The target was N-alpha-acetyltransferase 50.

Target sequence: MKGSRIELGDVTPHNIKQLKRLNQVIFPVSYNDKFYKDVLEVGELAKLAYFNDIAVGAVCCRVDHSQNQKRLYIMTLGCLAPYRRLGIGTKMLNHVLNICEKDGTFDNIY

Starting nanobody, numbered sequentially along the chain: EVQLVESGGGVVQPGGSLRLSCAASGFTSSTPRDSWVRQAPGKGPEWVSSIFPLSDVTLYADSVKGRFTISRDNSKNTLYLQMNSLRPEDTALYYCAKEGPGPEPKFYSSQGTLVTVSS

The two are predicted to dock like this:
Amino acid sequence: MKGSRIELGDVTPHNIKQLKRLNQVIFPVSYNDKFYKDVLEVGELAKLAYFNDIAVGAVCCRVDHSQNQKRLYIMTLGCLAPYRRLGIGTKMLNHVLNICEKDGTFDNIY
Amino acid sequence: EVQLVESGGGVVQPGGSLRLSCAASGFTSSTPRDSWVRQAPGKGPEWVSSIFPLSDVTLYADSVKGRFTISRDNSKNTLYLQMNSLRPEDTALYYCAKEGPGPEPKFYSSQGTLVTVSS
């Protein structure tokens, strides 16, 4: 297999159902409607991951204003089991870290 | 019923190593995120490291990056923290936590194991 491709895409109202279905398969528990509403409000801090144009993973974060700090909290970061250990999780993590670095206003990430 | 039992704490000299373990029971499935947290005497809790079992991604606080390694053994439902190059400021009660789903997750935490780094 040559030319494997990992790409990240936006979470939008158009594809939120795809994210919901994906999370239900990846994680053993269901997230509520508030979780997905919040995901739509964080911009680039929520992404879908595609392996050769198939949605196989996702990262979802929230911005936390606790301890008198602006902090990034990574709520979920997961992939479908067949697609793990291909660098997809690392790509999602690195994307989120890079956004925080360019933003420059986050005190820490956890 | 849900239990988290940690072990491996103790007294070590600066530059030394310790390996903490956290055995989990009563969980029917993987949680979205497993973490180590520490609390130094007279201080509030400080997040140390997390692993996301459903992607095998790890994340570390800047203060421990490069020195500590988080890992899991899925067959034993056990979380580990390998601590190398220990410093006096690493002295704290260390406990593990498993985080439930959602923006306000339910946390399950252990009682803690004391790590003391001193000459």

All structures and binding changes described here were computed, and none was confirmed by measurement.

The first mutant, Ser55Lys+Val57Ile, altered the binder's CDR2 loop. Ser55 had hydrogen-bonded to the backbone of target Leu77 and touched Gly78, while Val57 lay against Leu77, Gly89 and Leu93. The pair was predicted to be a large loss for binding, so the starting sequence remained the working design. No reliable pose emerged, though the larger side chains may have crowded this surface.

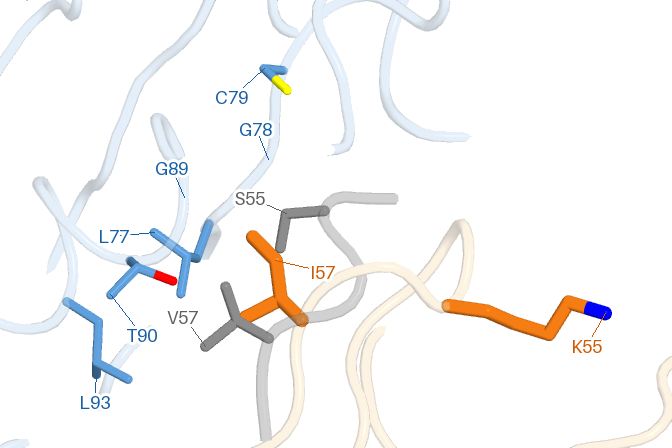
Ser55Lys+Val57Ile near target Leu77, Gly78, Gly89 and Leu93, with old side chains gray, new ones orange and target residues blue. Here and below, any dashes link polar atoms that lie close in one sampled model; the discussion ignores those that don't recur across predictions.

Pro101Ala+Pro103Asn removed two CDR3 prolines. Pro101 had rested on target Val29 and Tyr31, and Pro103 on Phe35, with its backbone bonded to Arg62. The replacements left predicted affinity higher and were kept. Ala101 only grazed target Val29, and Asn103 skimmed Ser30, Tyr31 and Asn32. Such light contacts did not explain the gain; perhaps the loop settled more easily without the rigid rings.

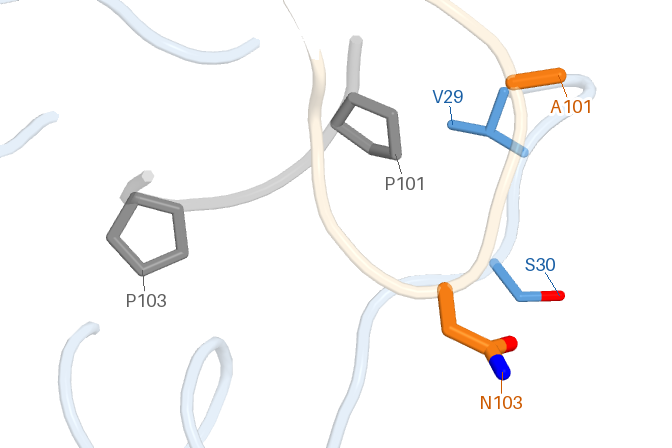
Pro101Ala+Pro103Asn near target Val29 and Ser30, with the old binder laid onto the new pose.

Leu54Val+Val57Trp changed Val57 together with Leu54, which had nestled against target Ile26, Phe27 and Arg84 and made backbone hydrogen bonds to Cys79 and Arg84. The mutant was modelled to engage the target far less strongly than the working design and was dropped. Its pose was uncertain, leaving lost reach at 54 and excess bulk at 57 as possible causes.

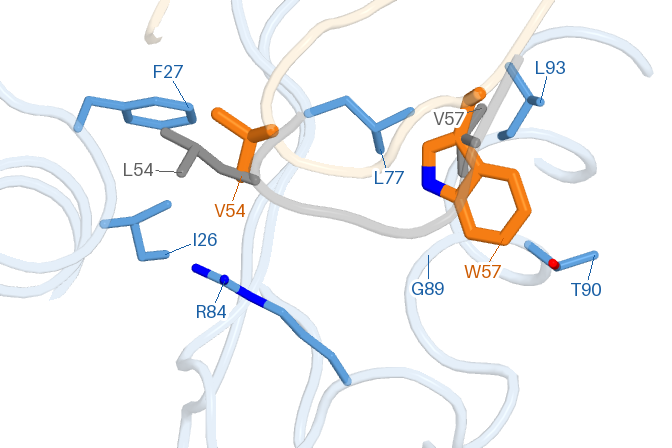
Leu54Val+Val57Trp near target Ile26, Phe27, Leu77, Arg84 and Leu93.

Arg33Met replaced a CDR1 arginine that lay along target Tyr73 and hydrogen-bonded to the backbones of Ile74 and Tyr110. Predicted binding was much weaker, and arginine stayed. The mutant could not be placed reliably, plausibly because the methionine side chain cannot donate hydrogen bonds to backbone carbonyls.

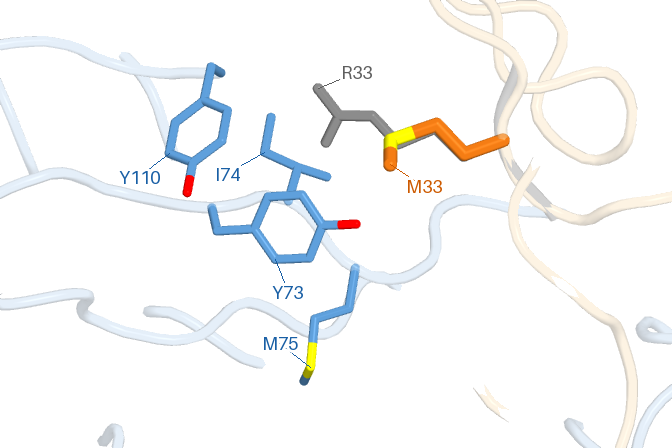
Arg33Met laid onto the earlier design's pose, near target Tyr73, Ile74 and Tyr110.

In Pro32Gln+Pro105Tyr, the first proline had leaned on target Phe27, while the second had no steady partner. Computed affinity decreased, and both prolines were retained. Gln32 still met target Phe27, Tyr105 brushed Phe35 and Met75, and CDR3 gained contacts with Tyr31. The contacts did not account for the decline, which may have reflected looser loops.

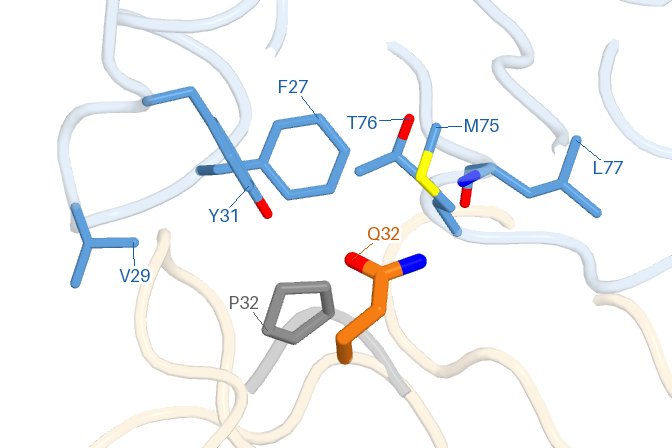
Pro32Gln near target Phe27, Val29, Tyr31 and Met75.

Arg33Thr+Phe52Ile changed the backbone-binding arginine along with Phe52, whose ring covered target Ile74 and Leu77. Once both replacements were made, the modelled interaction was severely undermined, and neither was kept. There was no dependable pose. Threonine was probably too short to replace arginine's bonds, but the effect of Ile52 could not be separated.

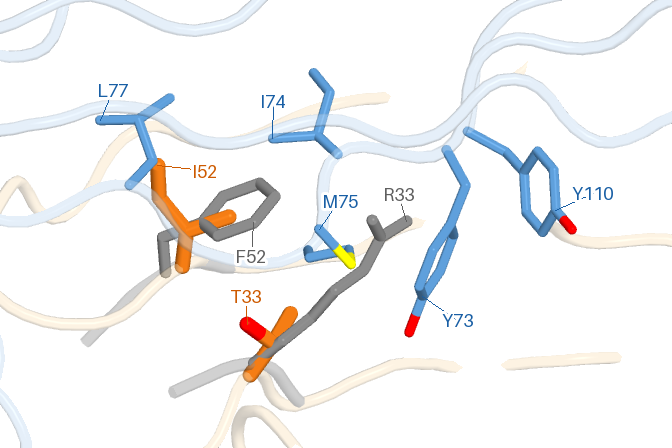
Arg33Thr+Phe52Ile laid onto the earlier design's pose, near target Tyr73, Ile74, Leu77 and Tyr110.

Leu54His+Ser55Ala exchanged the leucine beside target Ile26, Phe27 and Arg84 and the serine bonded to Leu77. This was a predicted gain for binding and became the working design. His54 reproduced leucine's contacts, Ala55 touched Leu77 without the hydrogen bond, and binder Ala101 and Asn103 reached target Met75 and Asp38, respectively. The serine hydroxyl seemed dispensable, although neither replacement could be credited alone.

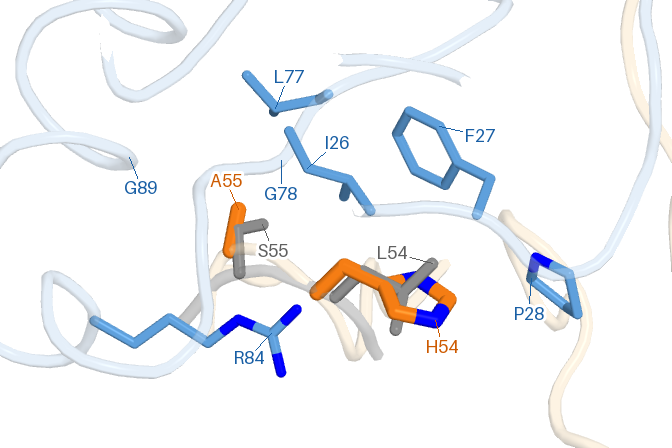
Leu54His+Ser55Ala near target Ile26, Phe27, Leu77 and Arg84.

Phe107Asp replaced a CDR3 ring that had only grazed target Tyr73. It left expected affinity higher and was carried forward. Asp107 made no lasting contact, while binder Asn103 traded its bond to target Asp38 for one to Asn32 and settled against Tyr31. The benefit was probably indirect, arising from the loop's position.

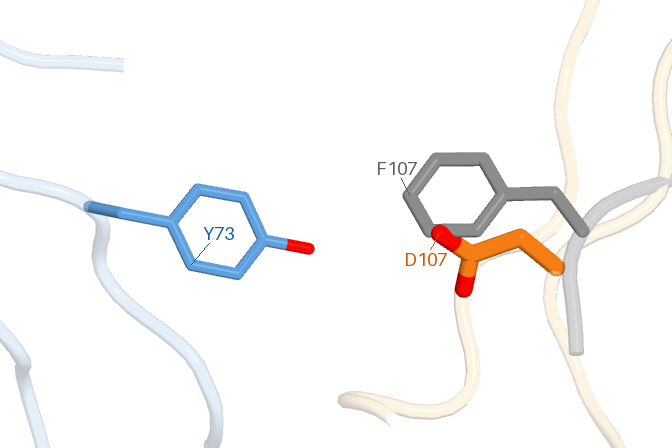
Phe107Asp with target Tyr73.

Val57Asn+Asn103Trp altered the valine seated on target Leu77, Gly89, Thr90 and Leu93, and the asparagine contacting Ser30, Tyr31 and Asn32. The mutant was predicted to engage the target far less strongly and was discarded. Asn57 bonded to target Thr90 but left Leu77 and Gly89, while Trp103 spread over a patch including Lys34, Phe35, Asp38 and Arg62. Lost nonpolar packing or the covering of charged groups could have outweighed the new contacts.

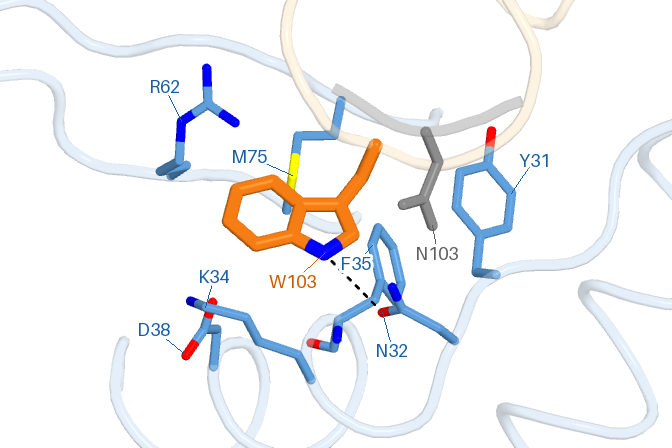
Asn103Trp near target Tyr31, Lys34, Phe35, Asp38 and Arg62, with the old binder laid onto the new pose.

His54Val+Val57Phe changed that same valine and the histidine lying against target Ile26, Phe27 and Arg84. Computed binding was much weaker, so the working design stood. Val54 lost the packing against Arg84 and the backbone bond to target Cys79, whereas Phe57 kept valine's partners. A short, branched residue may have suited 54 poorly, or the ring may have been too large for 57.

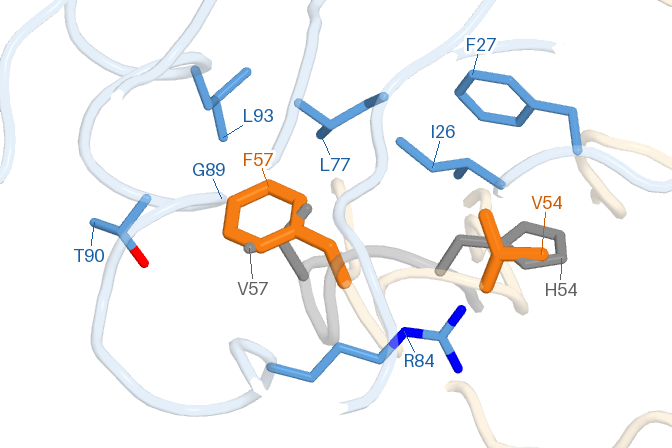
His54Val+Val57Phe near target Ile26, Phe27, Leu77, Arg84 and Leu93.

His54Gln changed only the histidine at the target's Ile26, Phe27 and Arg84 patch. Predicted affinity was roughly maintained, and histidine stayed. Gln54 preserved the local packing and backbone bonds, although contacts with target Pro28 and Met75 lapsed elsewhere. Sufficient reach apparently mattered more here than an aromatic ring.

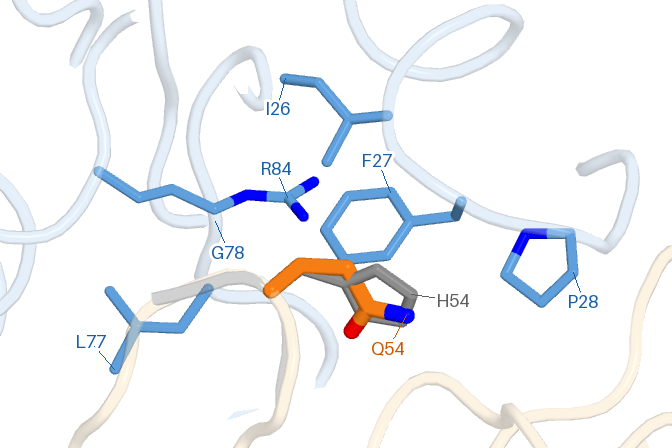
His54Gln near target Ile26, Phe27 and Arg84.

Arg33Lys exchanged one positive side chain for another beside target Tyr73, Ile74 and Tyr110. With this replacement the modelled interaction was greatly undermined, and arginine was retained. Lys33 still bonded to both backbones but no longer lay on Tyr73, and binder Leu59, Ala101 and Asn103 also lost packing. Charge alone seemed insufficient; arginine's flat guanidinium group probably helped seat the wider interface.

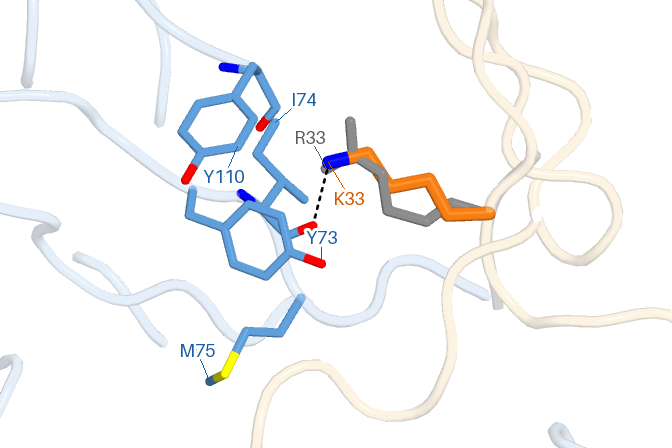
Arg33Lys near target Tyr73, Ile74 and Tyr110.

Pro32Asn+Ala55Ser put polar groups where proline had touched target Phe27 and alanine had touched Leu77. It was a large predicted loss for binding and was set aside. Asn32 left Phe27 to bond with the backbone of target Met75, Ser55 regained its original contacts, and packing against target Pro28, Arg84 and Tyr110 diminished. Since earlier working designs had tolerated serine, losing the proline was the likelier cause.

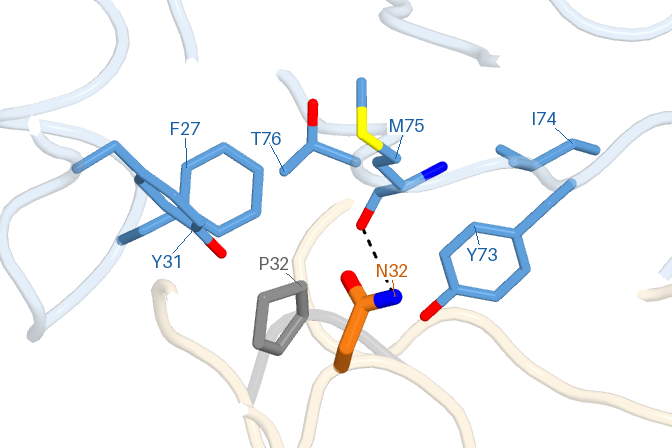
Pro32Asn near target Phe27, Met75 and Thr76.

In Thr58Met+Glu99Trp, the threonine had scarcely reached target Leu93, while the CDR3 glutamate had hydrogen-bonded to Tyr73. The pair left computed affinity lower and was not adopted. Met58 remained peripheral, Trp99 rested on Tyr73 without the bond, and binder Ala101 and Asn103 lost contacts. Aromatic bulk may have been a poor substitute for a bond that positioned the loop.

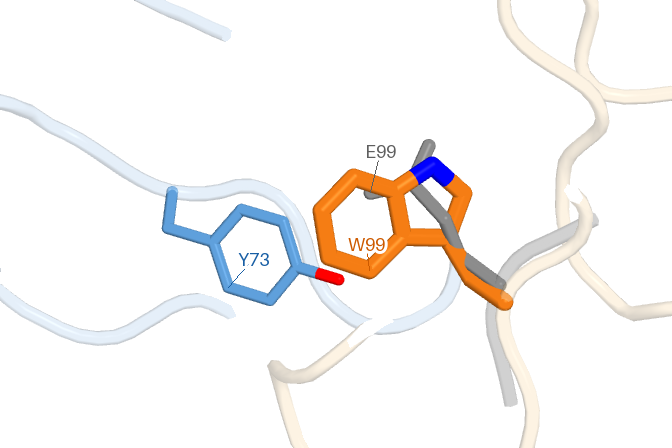
Glu99Trp with target Tyr73.

Ser30Asp+Asn103Asp introduced two acids. Binder Ser30 had brushed target Pro28, while Asn103 had touched target Tyr31 and bonded to Asn32 and the backbone of the target's own Ser30. The mutant was predicted to engage the target more strongly and became the working design. Asp30 only skimmed target Pro28 and Val29, whereas Asp103 formed a salt bridge with Lys34. That pairing plausibly helped despite the nearby negative charge of target Asp38, though neither replacement was tested alone.

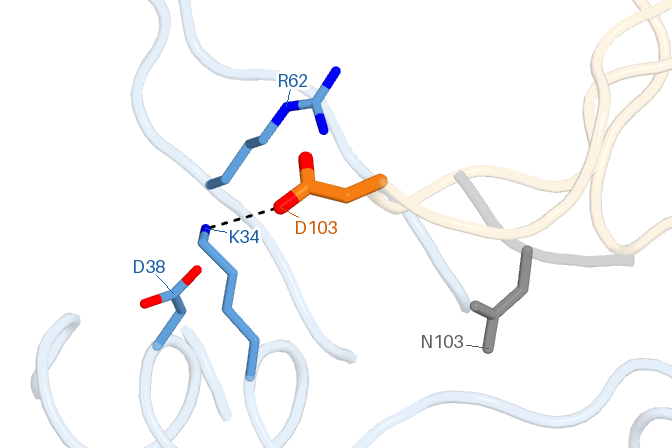
Asn103Asp near target Lys34, Asp38 and Arg62, with the old binder laid onto the new pose.

Glu99Ile+Asp103Trp replaced the acids paired with target Tyr73 and Lys34. Predicted binding was much weaker, and both acids stayed. Ile99 hardly reached Tyr73, while Trp103 lay across target Lys34, Phe35, Arg62 and Met75. The added nonpolar surface apparently did not repay the lost hydrogen bond and salt bridge.

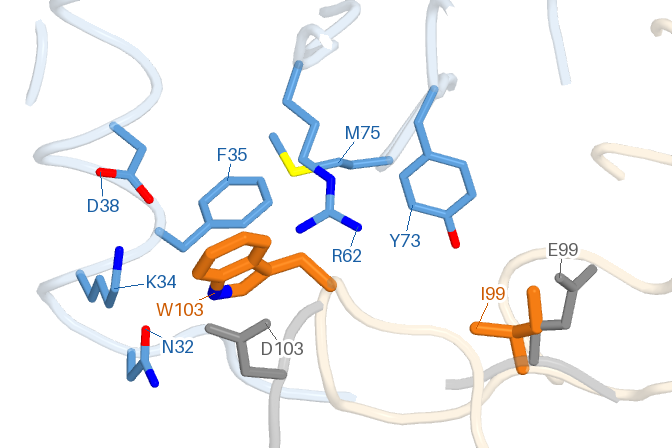
Glu99Ile+Asp103Trp near target Lys34, Phe35, Arg62 and Tyr73, with the old binder laid onto the new pose.

The best design overall carried Ser30Asp+Leu54His+Ser55Ala+Pro101Ala+Pro103Asp+Phe107Asp. It was predicted to bind far better than the starting nanobody, and its interface was modelled with confidence.

Final sequence: EVQLVESGGGVVQPGGSLRLSCAASGFTSDTPRDSWVRQAPGKGPEWVSSIFPHADVTLYADSVKGRFTISRDNSKNTLYLQMNSLRPEDTALYYCAKEGAGDEPKDYSSQGTLVTVSS

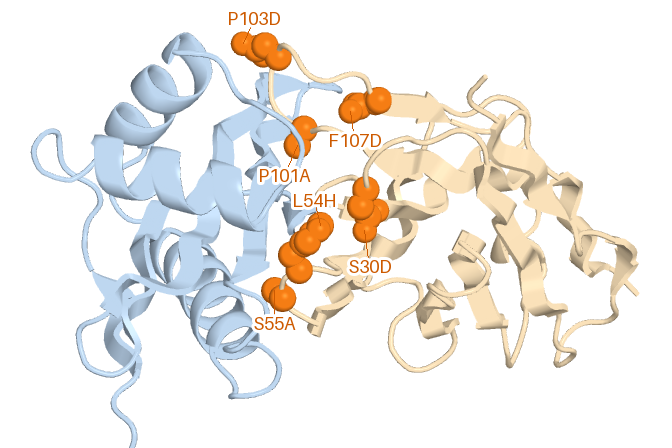
The whole final complex, with the target pale blue, the binder pale orange and side chains that differ from the start as orange spheres.

Against this target, the predictions most clearly favored arginine at binder position 33, lying on target Tyr73 and bonding to the backbones of Ile74 and Tyr110; even lysine was no substitute. Around it they favored a nonpolar surface, with Pro32 on target Phe27, Phe52 on Ile74 and Leu77, a small residue at 55 and a compact valine at 57. Position 54 accepted leucine, histidine or glutamine, each long enough to meet target Ile26, Phe27 and Arg84. In CDR3, the preferred combination was Glu99 bonded to target Tyr73, alanine at 101, an aspartate at 103 facing target Lys34, and aspartate in place of the little-used ring at 107.

The predictions disfavored mutants that removed Pro32, put valine at 54, made 57 larger or polar, or placed bulky hydrophobic groups at 99 or 103, although each of these warnings came from paired replacements. Close fit and well-placed polar groups appeared to count for more than added contact surface.